# Nanobody substitutions against the tissue-type plasminogen activator kringle domain

The target was a kringle domain of human tissue-type plasminogen activator.

Target sequence: CYFGNGSAYRGTHSLTESGASCLPWNSMILIGKVYTAQNPSAQALGLGKHNYCRNPDGDAKPWCHVLKNRRLTWEYCDVPSC

Starting nanobody, numbered sequentially along the chain: EVQLVESGGGLVQPGRSLTLSCAASGFTISGRPVGWYRQAPGKQRELVAAIGIRLIYYADSVKGRFTISRDNAKNSIYLQMNSLRPEDTALYYCAIAVREYIKFFDPEDMDYWGQGTQVTVSS

Co-folded model of the target and the binder:
Amino acid sequence: CYFGNGSAYRGTHSLTESGASCLPWNSMILIGKVYTAQNPSAQALGLGKHNYCRNPDGDAKPWCHVLKNRRLTWEYCDVPSC
Amino acid sequence: EVQLVESGGGLVQPGRSLTLSCAASGFTISGRPVGWYRQAPGKQRELVAAIGIRLIYYADSVKGRFTISRDNAKNSIYLQMNSLRPEDTALYYCAIAVREYIKFFDPEDMDYWGQGTQVTVSS
């Protein structure tokens, strides 16, 4: 589970509310994007070589990048609040 | 009315520095995603640097040379451009998003734009 908005969440949940699988934060598809593991300050925000749900921007709950119909987008994760 | 006014562009020799400024009025920039974009002739507008929530981004082509900053008291955004190269020649725009949590910083995600300031790097 996550506390608050999940900015500190470091668990291993990797599915979105629609059931989609999260892309790894270091995926080559994310080259040139802001919230990626390649950004030097990303480790402090919990981004790395994994596809776990994270909240790097302080939104309402953990989220991740997904591919839907071959398009890059994002979704909130179905990780429960504590 | 929201206005963004860029300044600081010009013609400079390679290796020199420029500081771009973007003064916002009619909208408070504190806590909002902001970015500098550029568009070279015949190319699409590209993100150069951004201040998101909790993270600063730089395009690979400018890392180590450009620094984005924000002065909330002056409601202004800056881009310090060092070690300029001919390939940095472009029209530079600042932009601000009203929504706090944008994920991609595509031009379509930004709500207010300046008119741009030209930077030309040539011998």

All structures and outcomes here were predicted computationally, and none was checked by experiment.

## Candidate 1: Tyr101His

With Tyr101His in CDR3, predicted affinity rose slightly, and the substitution was kept. The tyrosine had rested against the target's Asp57, Gly58 and Asp59, hydrogen bonding to the Gly58 backbone. Histidine covered the same residues but bonded to the Asp57 backbone instead. A compact polar ring may suit this acidic loop, though the margin was small.

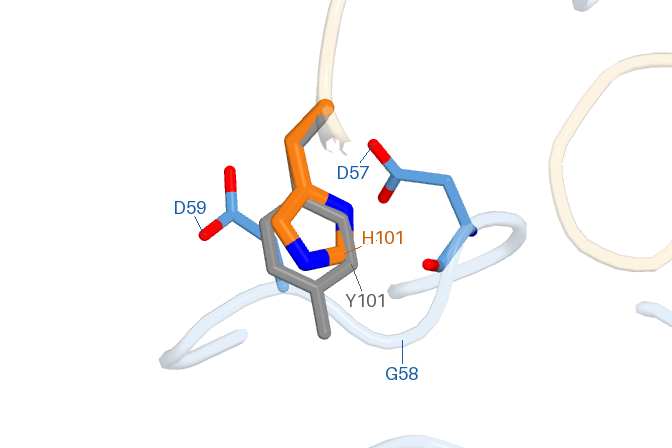
Tyr101His beside target Asp57, Gly58 and Asp59, with the old side chain gray, the new one orange and target residues blue. Each close-up shows one of several predicted models, with close polar atoms joined by dashes; the text follows the consensus of the predictions, so the two can differ.

## Candidate 2: Ile53Trp and Ile102Tyr

The variant carrying Ile53Trp in CDR2 and Ile102Tyr in CDR3 was predicted to bind far more weakly than the best design so far and was dropped. Binder Ile53 had touched target Asp57 and made a backbone hydrogen bond to target Tyr35, which binder Ile102 only grazed. The new complex could not be modelled reliably. Crowding by the larger rings was plausible, but neither substitution could be blamed individually.

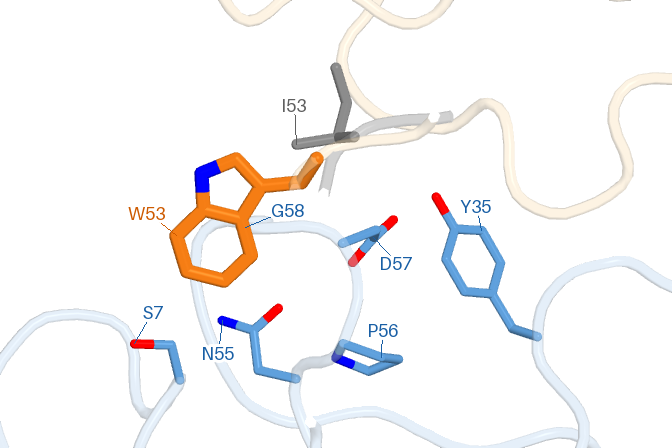
Ile53Trp near target Tyr35, Asn55, Pro56 and Asp57.

## Candidate 3: Leu55Ile and Ile56Thr

Given Leu55Ile and Ile56Thr in CDR2, the variant was expected to bind better than the best design so far, and both were carried forward. Binder Ile55 retained leucine's contacts with target Val34, Tyr35, Asn39 and Leu45 and also reached Ala42. Binder Thr56 kept the backbone hydrogen bond to target Asn39 and added another to Ser41. Together they probably seated the loop better against the target's helix.

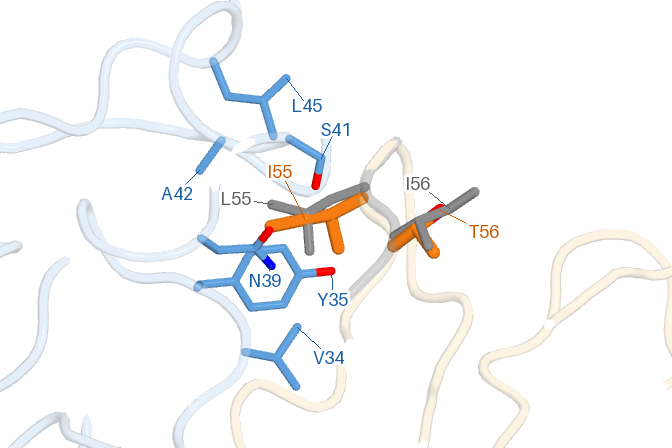
Leu55Ile and Ile56Thr with target Val34, Tyr35, Asn39, Ser41, Ala42 and Leu45.

## Candidate 4: His101Tyr

With the CDR3 reversion His101Tyr, predicted affinity stayed about level, so histidine remained. Tyrosine still lay along target Asp57, Gly58 and Asp59 but lacked the hydrogen bond to the Asp57 backbone. That bond apparently contributed little here.

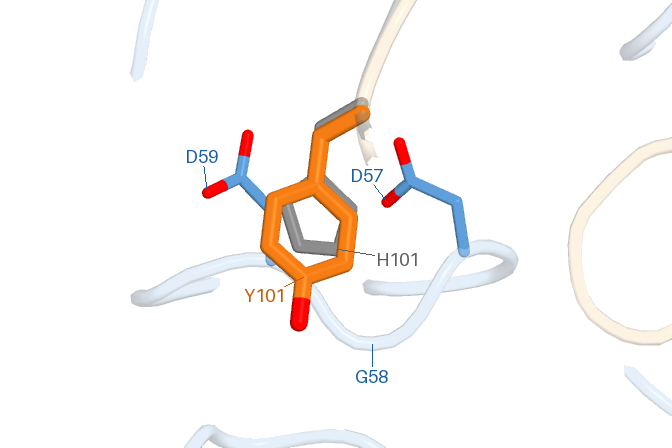
His101Tyr next to target Asp57, Gly58 and Asp59.

## Candidate 5: Ile53Arg

Overall, the Ile53Arg variant bound slightly more strongly in the prediction and became the best design so far. This CDR2 position stayed against target Asp57 and made a backbone hydrogen bond to Tyr35, as isoleucine had sometimes done. Binder Arg54 also gained contact with target Asp57, and binder His101 gained a hydrogen bond to it. Extra positive charge near the acidic loop may have helped, although Arg53 formed no salt bridge.

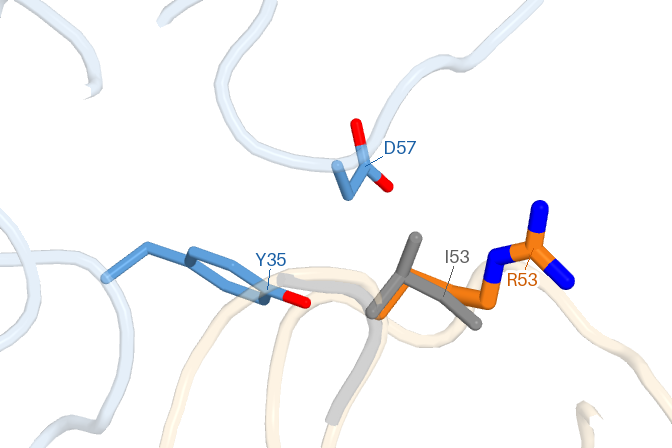
Ile53Arg with target Tyr35 and Asp57.

## Candidate 6: Arg54Phe

Given Arg54Phe in CDR2, the variant was expected to roughly match the best design so far in binding, and it was not adopted. Phenylalanine gave up arginine's hydrogen bonds to target Ser7 and the Asn55 backbone but still leaned on Leu45 and Asp57. Binder Arg53 and Ile55 also lost contacts. The tolerance suggested that bulk at position 54 mattered more than charge or hydrogen bonding.

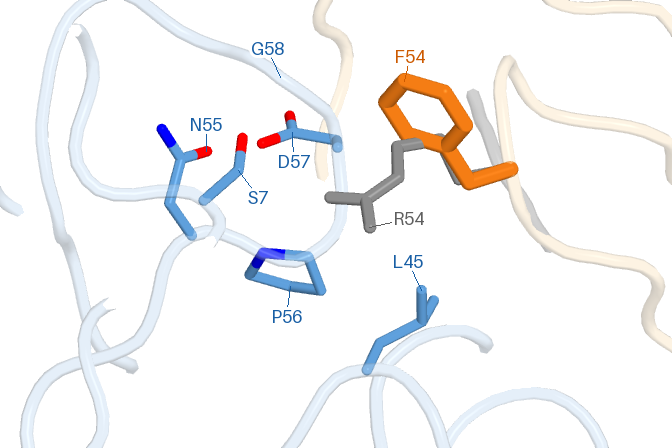
Arg54Phe among target Ser7, Leu45, Asn55 and Asp57.

## Candidate 7: Glu100Arg

After Glu100Arg in CDR3, computed affinity hardly moved, and glutamate stayed. Neither side chain engaged the target consistently, which probably explained why reversing the charge did so little. Binder Arg54 and Ile55 shed some contacts without evident cost.

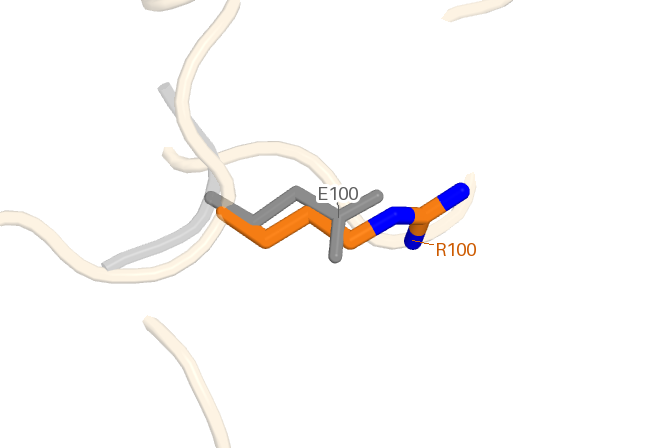
Glu100Arg, with no target residue close enough to draw.

## Candidate 8: Lys103Met

The Lys103Met variant was predicted to bind far more weakly and was discarded. In CDR3, lysine had lain against target Trp63 and Trp74 while forming salt bridges with Asp57 and Asp59. Methionine preserved the tryptophan contacts but had no charge to offer the aspartates, the likeliest cause of the drop. Binder Arg54 also lost its bond to the target's Asn55 backbone, and binder Phe104 lost contact with target His65.

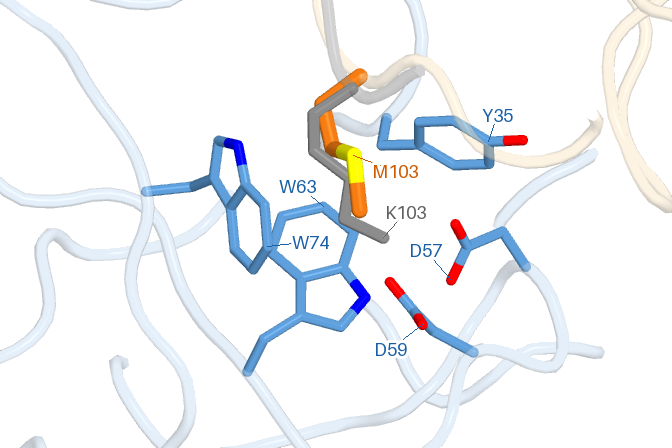
Lys103Met with target Asp57, Asp59, Trp63 and Trp74.

## Candidate 9: His101Tyr

Given His101Tyr again, now alongside binder Arg53, expected binding about equalled that of the best design so far, and histidine was retained. Tyrosine covered target Asp57 through Asp59 without histidine's hydrogen bonds to Asp57. Binder Tyr57 also lost its bond to the target's Gly32 backbone and its contact with Lys33. Either ring seemed acceptable at position 101.

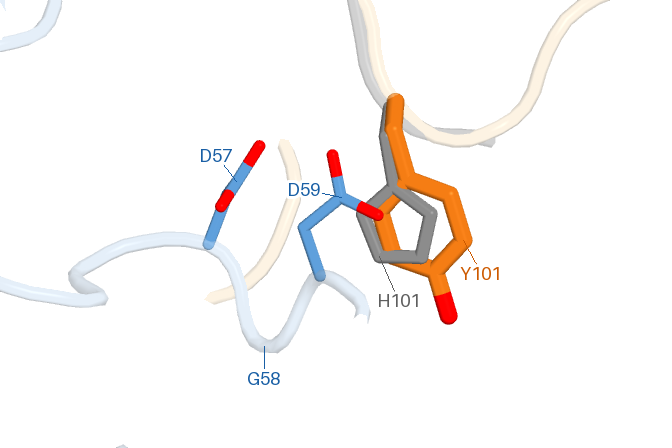
His101Tyr alongside target Asp57, Gly58 and Asp59.

## Candidate 10: Arg53Thr and Arg54Gly

With Arg53Thr and Arg54Gly in CDR2, predicted affinity fell, and the pair was rejected. Threonine preserved position 53's contacts with target Tyr35 and Asp57. Glycine, lacking a side chain, lost Arg54's hydrogen bonds and merely brushed target Ser41 and Leu45. Binder His101 also lost a bond to target Asp57. The contacts pointed to the gap at position 54, but the substitutions were not separated, and each removed a positive charge.

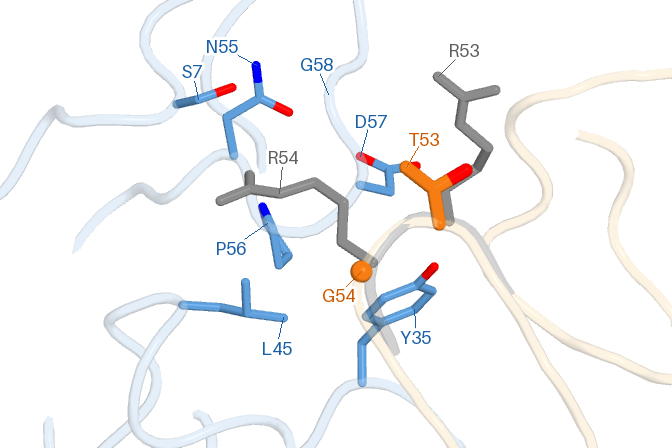
Arg53Thr and Arg54Gly near target Ser7, Tyr35, Leu45, Asn55 and Asp57.

## Candidate 11: Tyr57Phe

All told, the Tyr57Phe variant bound about as well in the prediction and was not kept. Removing this CDR2 hydroxyl eliminated a hydrogen bond to the target's Gly32 backbone, while the ring stayed against Gly32, Lys33 and Val34. The hydroxyl therefore looked dispensable.

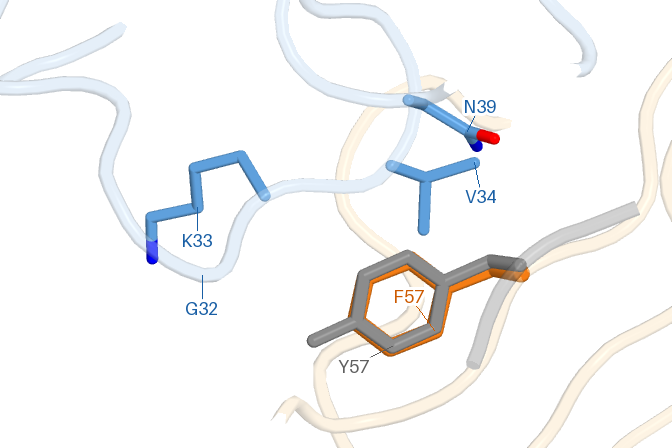
Tyr57Phe beside target Gly32, Lys33 and Val34.

## Candidate 12: Arg54Val and His101Val

Given Arg54Val in CDR2 and His101Val in CDR3, the variant was expected to fall far short of the best design so far in binding, and it was dropped. Binder Val54 touched only target Leu45, while binder Val101 met target Asp57 and Asp59 without hydrogen bonding. Binder Arg53 shifted from target Tyr35 and Asp57 to Gly58. Short, nonpolar side chains probably served this polar surface poorly, though each substitution's share remained unknown.

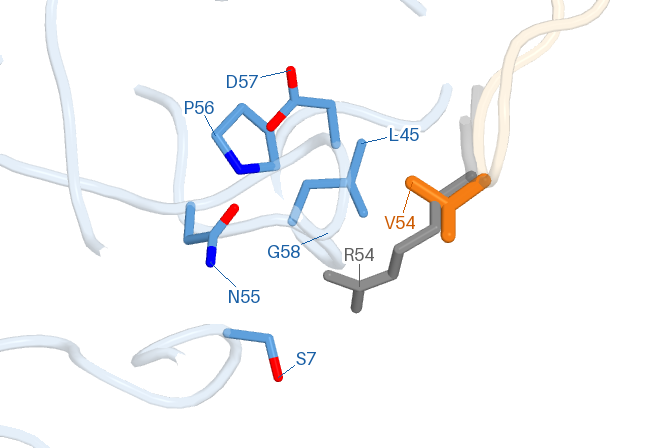
Arg54Val with target Ser7, Leu45, Asn55 and Asp57.

## Candidate 13: Arg53His

Following Arg53His in CDR2, modelled affinity held about steady, and arginine remained. Histidine reproduced the backbone hydrogen bond to target Tyr35 and the contact with Asp57, neither of which requires an arginine. Binder Arg54 lost its bonds to target Ser7 and Asn55, again suggesting that they were not essential.

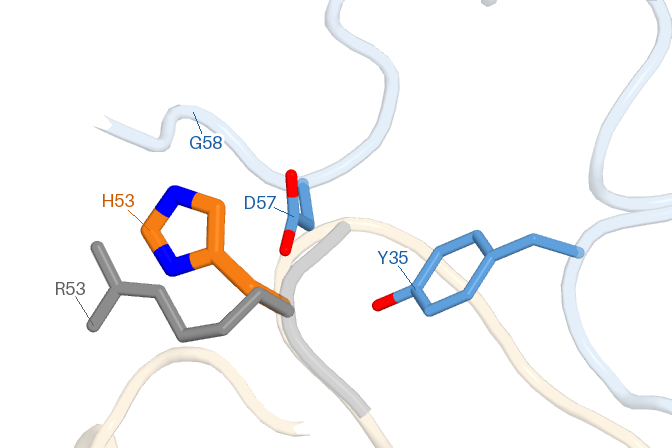
Arg53His near target Tyr35, Asp57 and Gly58.

## Candidate 14: Tyr57Glu

On balance, the Tyr57Glu variant was predicted to bind much the same, and tyrosine stayed. Glutamate kept contact with target Val34 but lost the interactions with Gly32 and Lys33, and neighboring CDR2 residues lost contacts too. These losses did not explain the level outcome, which implied that even the ring was optional here.

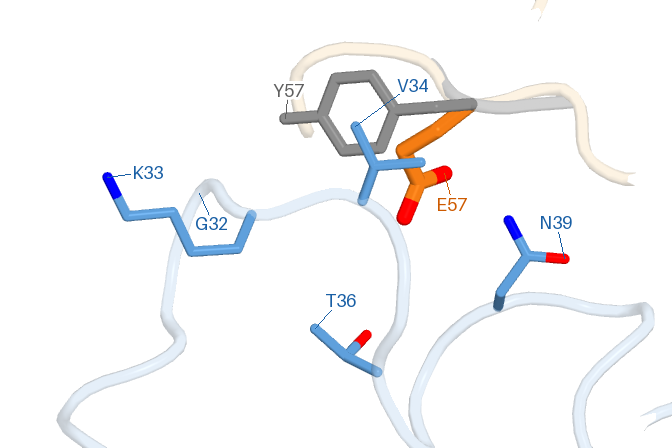
Tyr57Glu with target Gly32, Lys33, Val34, Thr36 and Asn39.

## Candidate 15: Lys103Trp

Given Lys103Trp in CDR3, expected binding fell far below that of the best design so far, so lysine was retained. The new ring contacted target Trp63 and Trp74 and hydrogen bonded to Asp57, but the salt bridges disappeared. Binder Arg54 and Tyr57 also lost hydrogen bonds. As with methionine, a neutral side chain apparently could not replace the charge, even when it supplied a hydrogen bond.

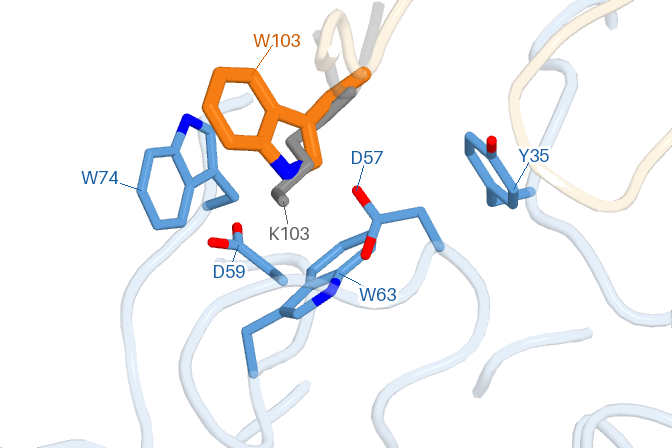
Lys103Trp among target Asp57, Asp59, Trp63 and Trp74.

## Candidate 16: Val34Met

With Val34Met in the binder's CDR1, predicted affinity edged up, and the substitution was kept. Neither valine nor methionine made lasting contact with the target. However, binder His101 gained hydrogen bonds to target Asp59 and Tyr76 and contact with Trp74. Meanwhile, binder Arg53 and Arg54 lost contact with target Asp57, and Arg53 lost its bond to target Tyr35. The slight benefit was presumably indirect, perhaps through repositioning of CDR3.

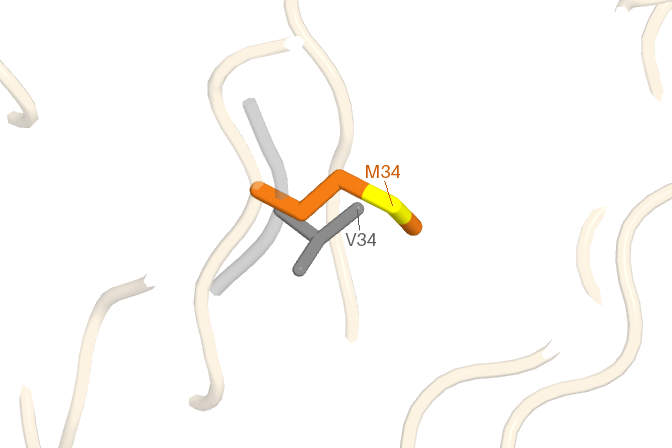
Binder Val34Met, with no target residue near enough to show.

## The final design and what the predictions favored

The best design overall was candidate 16, carrying Val34Met, Ile53Arg, Leu55Ile, Ile56Thr and Tyr101His. It was predicted to bind far better than the starting nanobody, with moderate confidence in the modelled interface.

Final sequence: EVQLVESGGGLVQPGRSLTLSCAASGFTISGRPMGWYRQAPGKQRELVAAIGRRITYYADSVKGRFTISRDNAKNSIYLQMNSLRPEDTALYYCAIAVREHIKFFDPEDMDYWGQGTQVTVSS

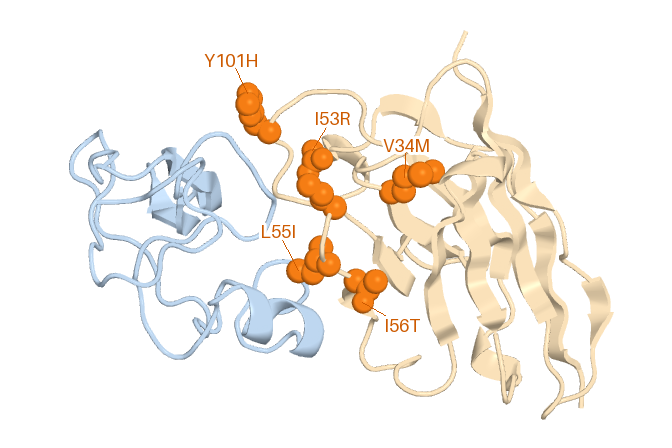
The whole final complex, with the target pale blue, the binder pale orange and side chains that differ from the start as orange spheres.

Above all, the predictions favored lysine at binder position 103, with its hydrocarbon chain against target Trp63 and Trp74 and its charge paired with Asp57 and Asp59. Nearby, position 101 suited a polar ring, with histidine at most slightly ahead of tyrosine. Binder Phe104 lay against target Lys33, His65, Leu72 and Thr73, binder Phe105 met target Val34, and binder Asp106 formed a salt bridge with target Lys33, although these positions were never varied.

In CDR2, the predictions favored Ile55 and Thr56 together, providing hydrophobic packing and backbone hydrogen bonds around the target's helix. Position 54 accepted a large side chain, arginine or phenylalanine, against target Leu45. Arginine and histidine performed similarly at 53, positions 57 and 100 tolerated the substitutions tried, and methionine at 34 gave a small advantage without steady contact.

The clearest thing to avoid was a neutral replacement for Lys103. The predictions also disfavored shrinking position 54 together with 53 or 101, and placing large aromatics at both 53 and 102.